An exposed protein surface poses a chemical problem for any binder: it must displace water from nonpolar side chains without stranding the charged and polar groups beside them. Here the surface belonged to [ribosomal protein bS18]-alanine N-acetyltransferase from Cellvibrionales, and the design was a 64-residue helical minibinder. Nothing was measured in the laboratory; every structure and every effect was computed.

Target sequence, possibly one domain of the enzyme: MNLDHVSIRPMSLIDINEVSYIEKIATPYPWRKEQFTDSHKKHTCLIMAIGSSIIGYVIYNTVVDDAEVINIAIHPEYQHNGYGRYLLEYLISILPKSTKRFFLEVRVTNTNAIYLYEDIGFVAICERKNYYCSASKTEDAILMALEL

Starting binder: VRAASAEEVIAFVREARRRGMRGETLPERALIEQAEAYARGEPISEELGRNLRILIEFVARQLQ

Computed backbone of the complex, before any changes:
Amino acid sequence: MNLDHVSIRPMSLIDINEVSYIEKIATPYPWRKEQFTDSHKKHTCLIMAIGSSIIGYVIYNTVVDDAEVINIAIHPEYQHNGYGRYLLEYLISILPKSTKRFFLEVRVTNTNAIYLYEDIGFVAICERKNYYCSASKTEDAILMALEL
Amino acid sequence: VRAASAEEVIAFVREARRRGMRGETLPERALIEQAEAYARGEPISEELGRNLRILIEFVARQLQ
């Protein structure tokens, strides 16, 4: 992983087309473009880029002393290279000092992401049945938490 | 952390909804779903009960 050219910056509205494309190829349960537009209004949205190319993004929210990841993805061509860890650790480093806990949800079959989150220090809290849905299938989610 | 019982989770969610909880965060949605499962008679393990205590603390702080 070469970090010399990696930047993290606020997502702008013009980034949403590229972000939506990455979402469609990175997850079997992709958001619609409108969900990114809605989150841009309500949440904090960051992109991670190498040069002009977006390679990942995170959408998160803070409430009182806690934070939660709303959506996070790394472009498939850059997965398994440490960029997901880098983006998530960066986010943790910029959370308000008062933040006590950081929550995320992950598909039960996404074992690589679960291992990463556990390596960072997240622990599984509970499962949510049929949380992820498509036209023909559903998948459970695991709610995980990190104590800060 | 002391494990939450099924009865405690149900009671907490009922009171939290009375105080304005709407299921807008991950912890809130998870607690609502668990309370519904326990109201139907689904069991709760001690480990899950300890983890649910964490979610209860999160939501309780938000409700002020």

Each mutant was built on the best design so far, called the template, and compared with it. The starting binder, the first template, could not be placed reliably on the target.

With E57F and F58L in place on helix 3, the binder was predicted to underperform the template. The pair removed a negative charge and moved an aromatic ring one position earlier. Neither design had a dependable pose, so contacts could not explain the loss.

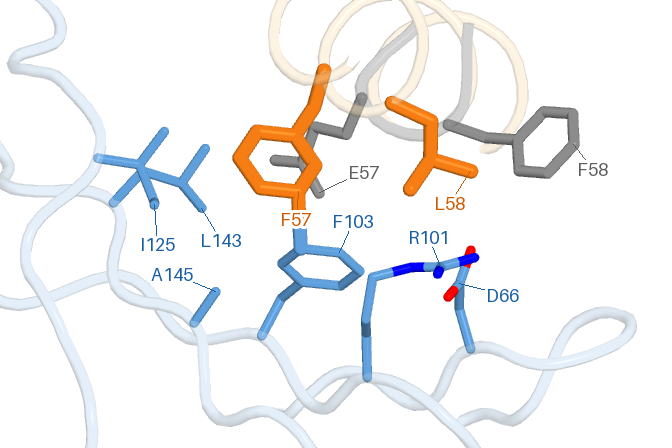
E57F and F58L near target residues D66, R101, F103 and I125, with the old binder laid onto the new pose (old side chains gray, new ones orange, target residues blue). Dashes in these pictures mark polar contacts in a single prediction; the text counts only contacts that most of the models share.

The model suggested that A30G and E33D, on helix 2, left affinity lower than before. The binding mode remained uncertain. Glycine and aspartate both favor helices less than the residues they replaced, which may have contributed.

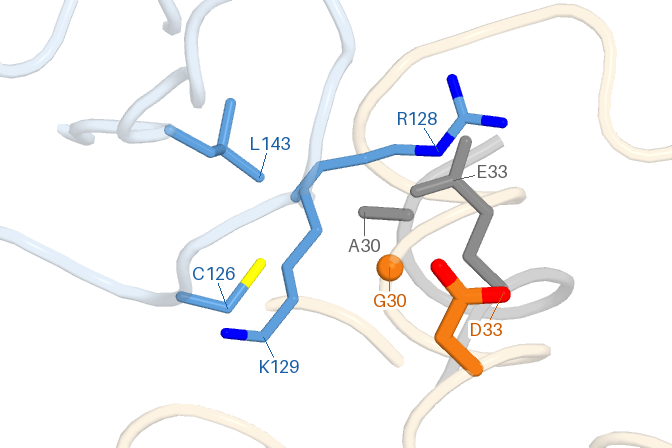
A30G and E33D beside target residues C126, R128, K129 and L143.

The A30D/E33D mutant showed poorer predicted binding. It placed short acidic side chains about a turn apart on helix 2, but without a settled pose their partners were unknown.

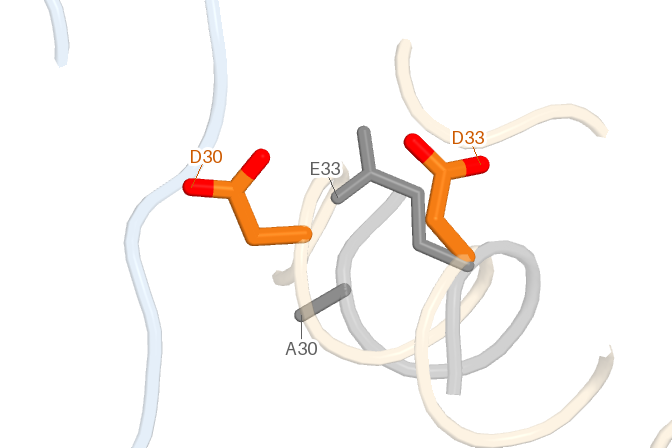
A30D and E33D, with the old binder laid onto the new pose and no target residue near enough to draw.

Carrying E33R and I54D, the binder was expected to bind worse than the template. One change reversed a charge on helix 2, and the other put a carboxylate in place of a hydrophobic side chain on helix 3. No trustworthy contacts distinguished their effects.

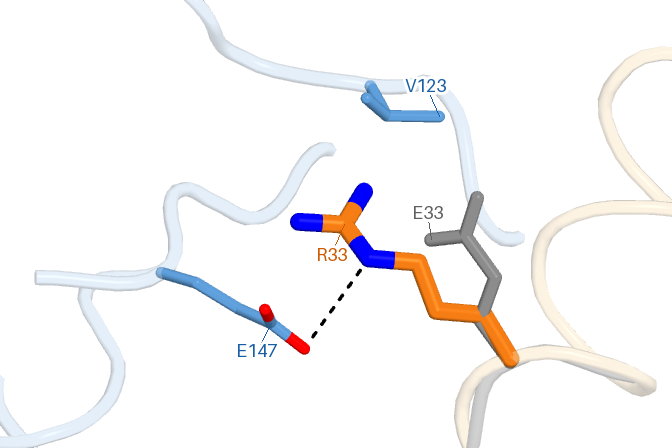
E33R near target residues V123 and E147, with the old binder laid onto the new pose.

Against the template, R61L likely lost on modelled binding. Exchanging a positive charge for a nonpolar side chain late in helix 3 left the docking unresolved, and the cause of the loss with it.

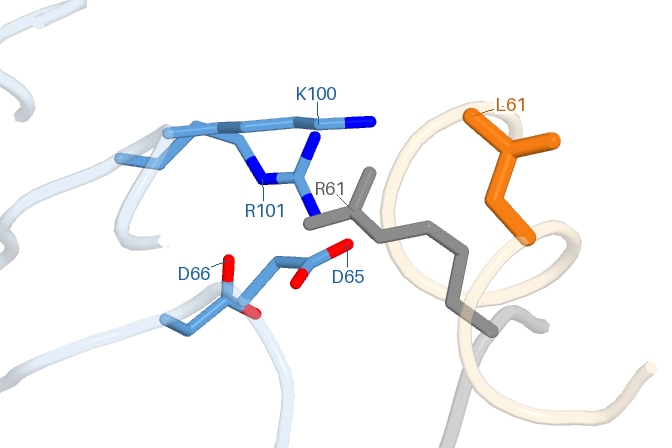
R61L beside target residues D65, D66, K100 and R101.

With L55F in place, the binder appeared in the predictions to fall behind the template. This helix 3 position stayed hydrophobic but became larger and more rigid. The ring may have fitted less well, though no reliable structure showed this.

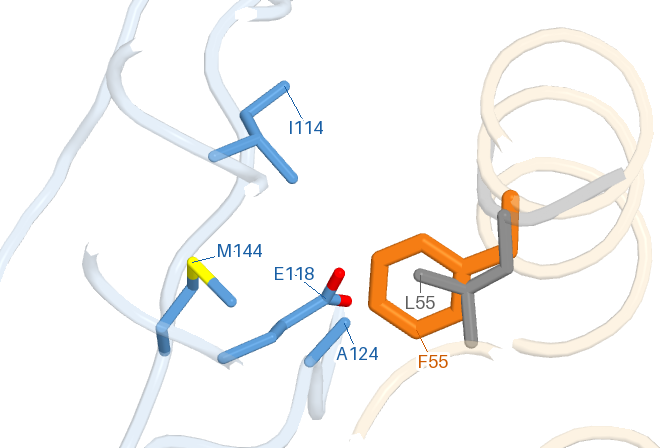
L55F near target residues I114, E118, A124 and M144, with the old binder laid onto the new pose.

The model suggested that E33F and E57H left affinity about where it was. Rings replaced glutamates on helices 2 and 3 without establishing a binding mode, and the starting design remained the template.

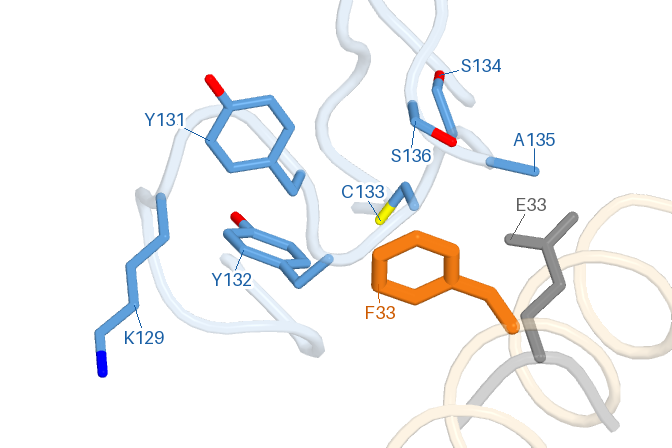
E33F beside target residues K129, Y131, Y132 and C133.

The P27T/A30R mutant showed weaker computed binding. Helix 2 lost a conformationally restricted proline and gained a long, positively charged side chain. Its placement was too uncertain to implicate either.

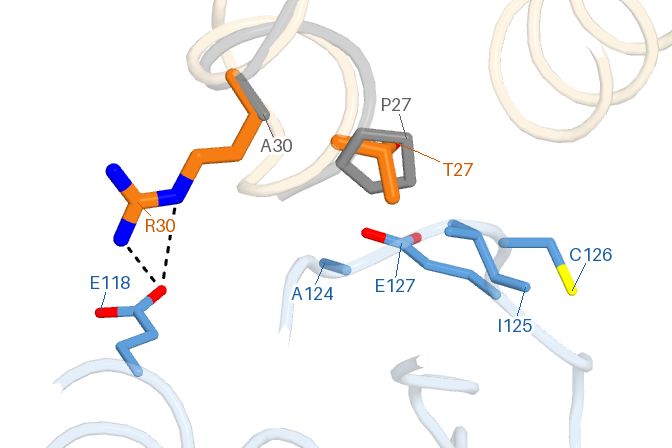
P27T and A30R near target residues E118 and A124 to E127, with the old binder laid onto the new pose.

Carrying F58Y, the binder was predicted to bind much like the template. Whereas F58 had no definable partners, the tyrosine on helix 3 lay against target D66, R101 and F103, and hydrogen-bonded to D66 and the backbone of D65. These bonds may only have repaid the cost of shedding water. The change was not kept.

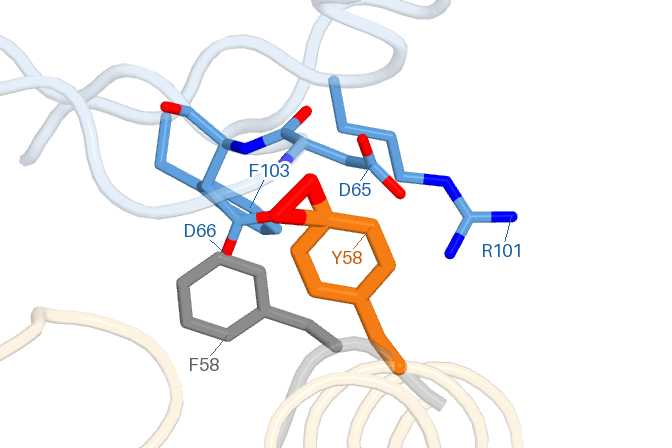
F58Y beside target residues D65, D66, R101 and F103.

Against the template, R29Q with R61F likely lost on predicted binding. Helices 2 and 3 each gave up an arginine, and the complex remained too poorly defined to suggest a reason.

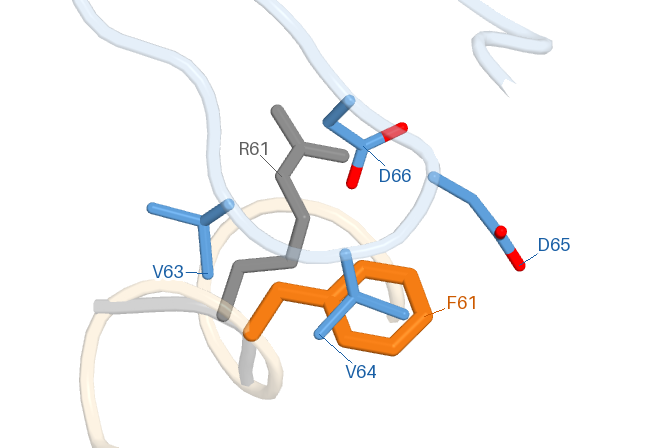
R61F near target residues V63 to D66, with the old binder laid onto the new pose.

With L48Q and F58P in place on helix 3, the binder was predicted to outbind the template. A defined pose emerged, in which P58 rested on target D66 and F103 while Q48 made no persistent contact. Proline offers a compact nonpolar ring and can bend a helix, either of which might have helped, but the two changes were not tested separately. Both entered the template.

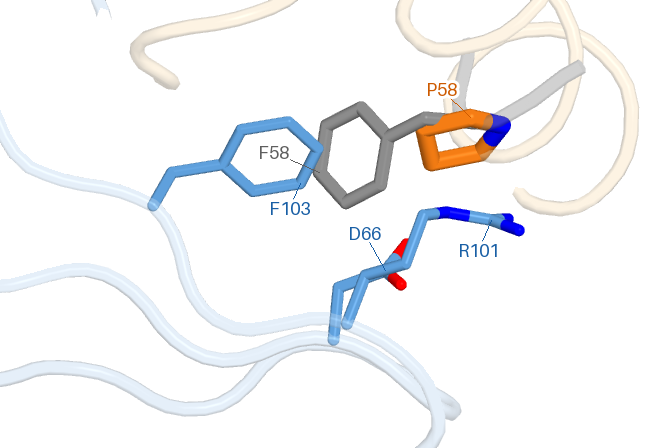
F58P beside target residues D66, R101 and F103.

The model suggested that A30V left affinity far higher than before. On helix 2, alanine had only grazed target C126, R128 and L143, whereas valine packed against R128 and L143. Its branched side chain probably filled space between the leucine and the aliphatic stem of the arginine.

The pose also shifted. Binder N51 gained a hydrogen bond to the backbone of target A124, and binder I54 met target R101 and E147. Binder L26 lost its backbone hydrogen bond to target E68 and its packing against L104 and E105. The benefit may therefore have come partly from reseating both helices. V30 was carried forward.

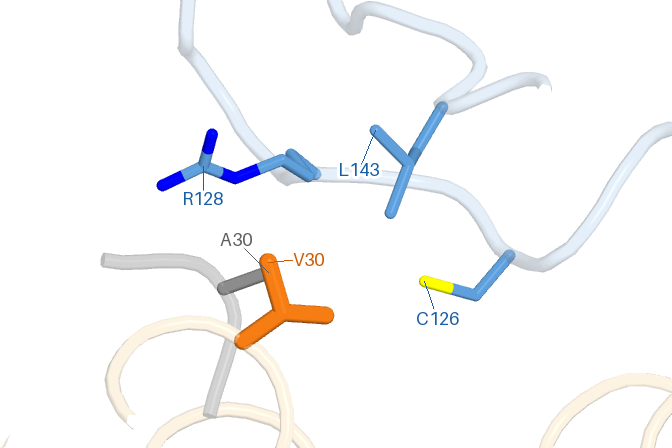
A30V beside target residues C126, R128 and L143.

The A4V/R18A mutant showed better predicted binding. Neither position 4, in a loop, nor position 18, on helix 1, held a lasting contact before or after. Elsewhere, binder Q48 now packed against target C126, and binder I54 against target A145. The effect was presumably indirect and could not be assigned to either change. Both joined the template.

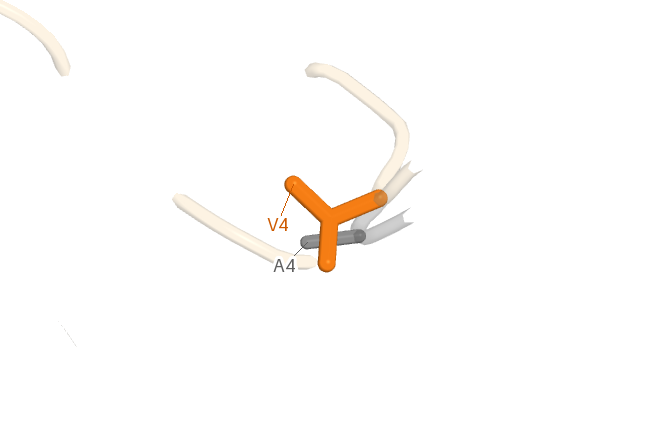
A4V, with no target residue near enough to draw.

Carrying V30L and A60R, the binder was expected to bind far worse than the template. V30 had sat against target R128 and L143, while A60 on helix 3 had no regular partner, and the mutant no longer docked reliably. Leucine may have been too long for the space valine occupied, although the added arginine could also have been responsible.

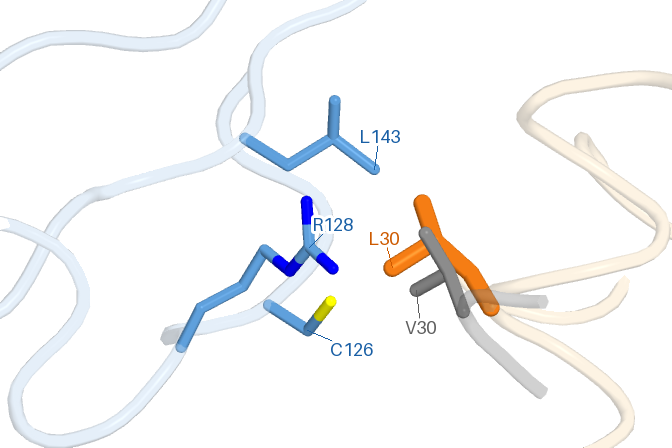
V30L beside target residues C126, R128 and L143.

Against the template, Q34N with E42Q likely lost heavily on modelled binding. Q34 on helix 2 had packed against target C126 and hydrogen-bonded to the backbone of E127, while binder loop residue E42 had just brushed target K129. The mutant's pose was uncertain. Asparagine, a methylene shorter, may have failed to reach the backbone, though the lost negative charge could also have mattered.

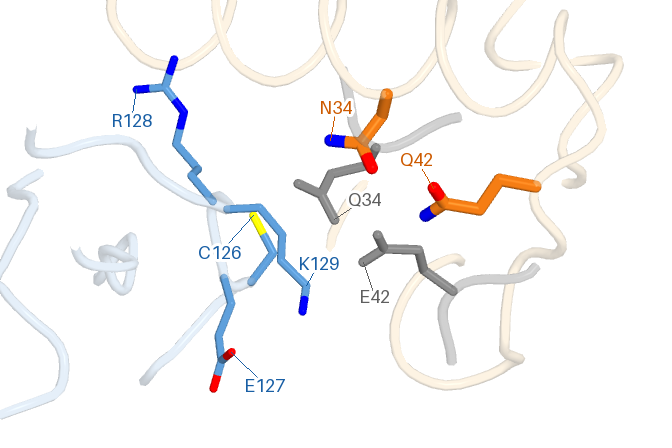
Q34N and E42Q beside target residues C126 to K129.

With E33Q and Q34T in place, the binder was predicted to fall far short of the template. E33 had formed a salt bridge with target R128, next to the Q34 contacts with target C126 and E127, and no dependable pose survived. Glutamine cannot form an ion pair and threonine has little reach, so either change could have loosened helix 2.

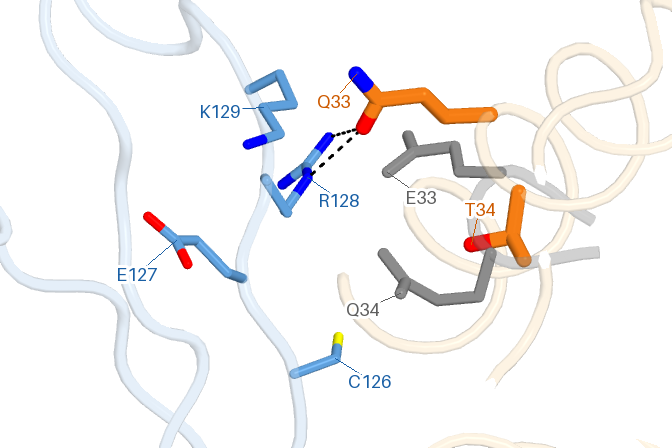
E33Q and Q34T beside target residues C126 to K129.

The model suggested that Q48R and L55A left affinity far lower than before. On helix 3, L55 had packed against target F103, I125 and L143, whereas alanine scarcely reached I125. Position 48 exchanged target C126 for A124 and I125. Binder L26 also lost target L143, while binder R29 gained a salt bridge with target E68. Lost hydrophobic packing plausibly outweighed the new contacts, although L55A was not isolated.

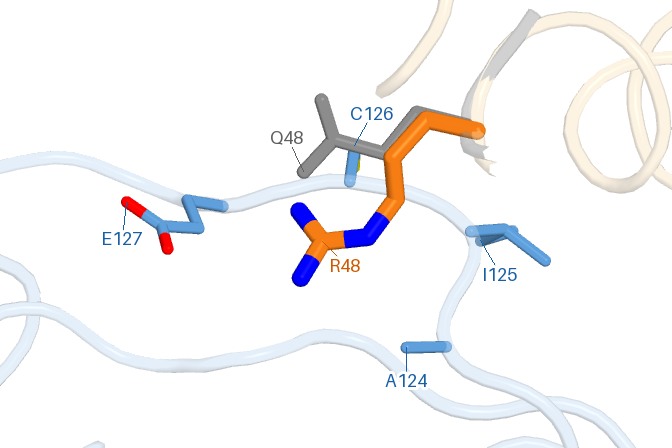
Q48R beside target residues A124 to E127.

The N51E mutant showed far poorer predicted binding. On helix 3, N51 had lain against target V123 and I125 and hydrogen-bonded to the backbone of A124; with glutamate, the binder could not be placed with confidence. A longer, charged side chain lacking an amide donor probably suited neither that backbone nor its nonpolar neighbors.

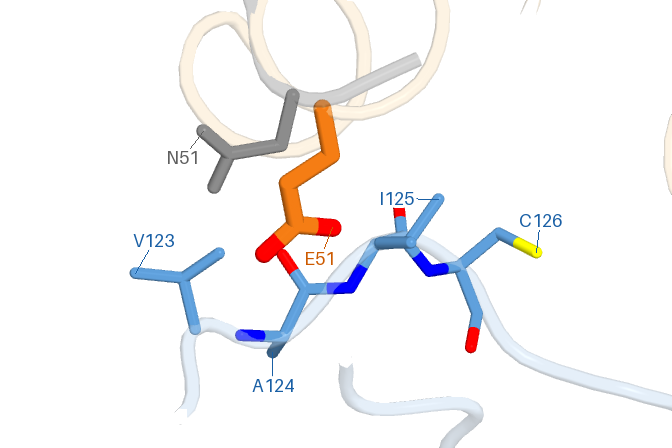
N51E near target residues V123 to C126, with the mutant laid onto the earlier design's pose.

The best design overall carried A4V, R18A, A30V, L48Q and F58P. It was predicted to bind far better than the starting binder, through a confidently modelled interface.

Final binder: VRAVSAEEVIAFVREARARGMRGETLPERVLIEQAEAYARGEPISEEQGRNLRILIEPVARQLQ

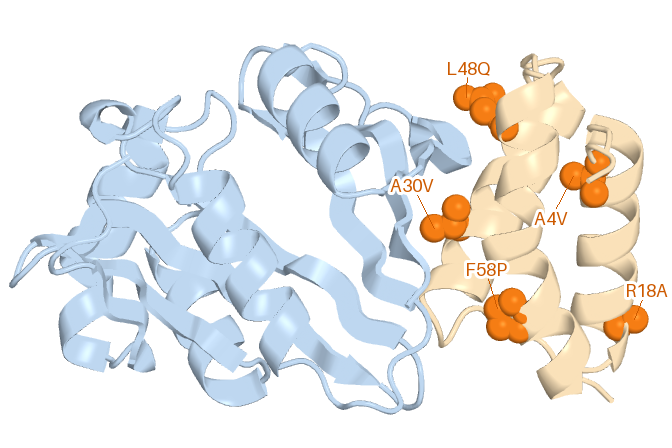
The final complex, with the target pale blue, the binder pale orange and side chains that differ from the start as orange spheres.

The predictions favored a binder that laid helices 2 and 3 across the target's strands, covering target F103, I125, L143 and A145 with aliphatic side chains at L26, V30, L52, I54 and L55. The clearest gain came from a small, branched hydrophobic residue at position 30. Glycine, aspartate, arginine and leucine there all accompanied losses, though always alongside a second change. Binder P58 and Q48, adopted together, finished against target R101 and C126 respectively.

Around this nonpolar center, the predictions favored amides able to reach the target backbone, N51 to A124 and Q34 to E127, and an acid at binder position 33 to pair with target R128. They argued against glutamate at position 51 and, less conclusively, against shortening Q34, neutralizing E33 or truncating L55. Phenylalanine at position 55 was also disfavored in the starting design. Binder R29 and R61 ended near like charges, target R128 and R101 respectively, but replacing them had been tried only before a pose was established, and had lowered predicted binding.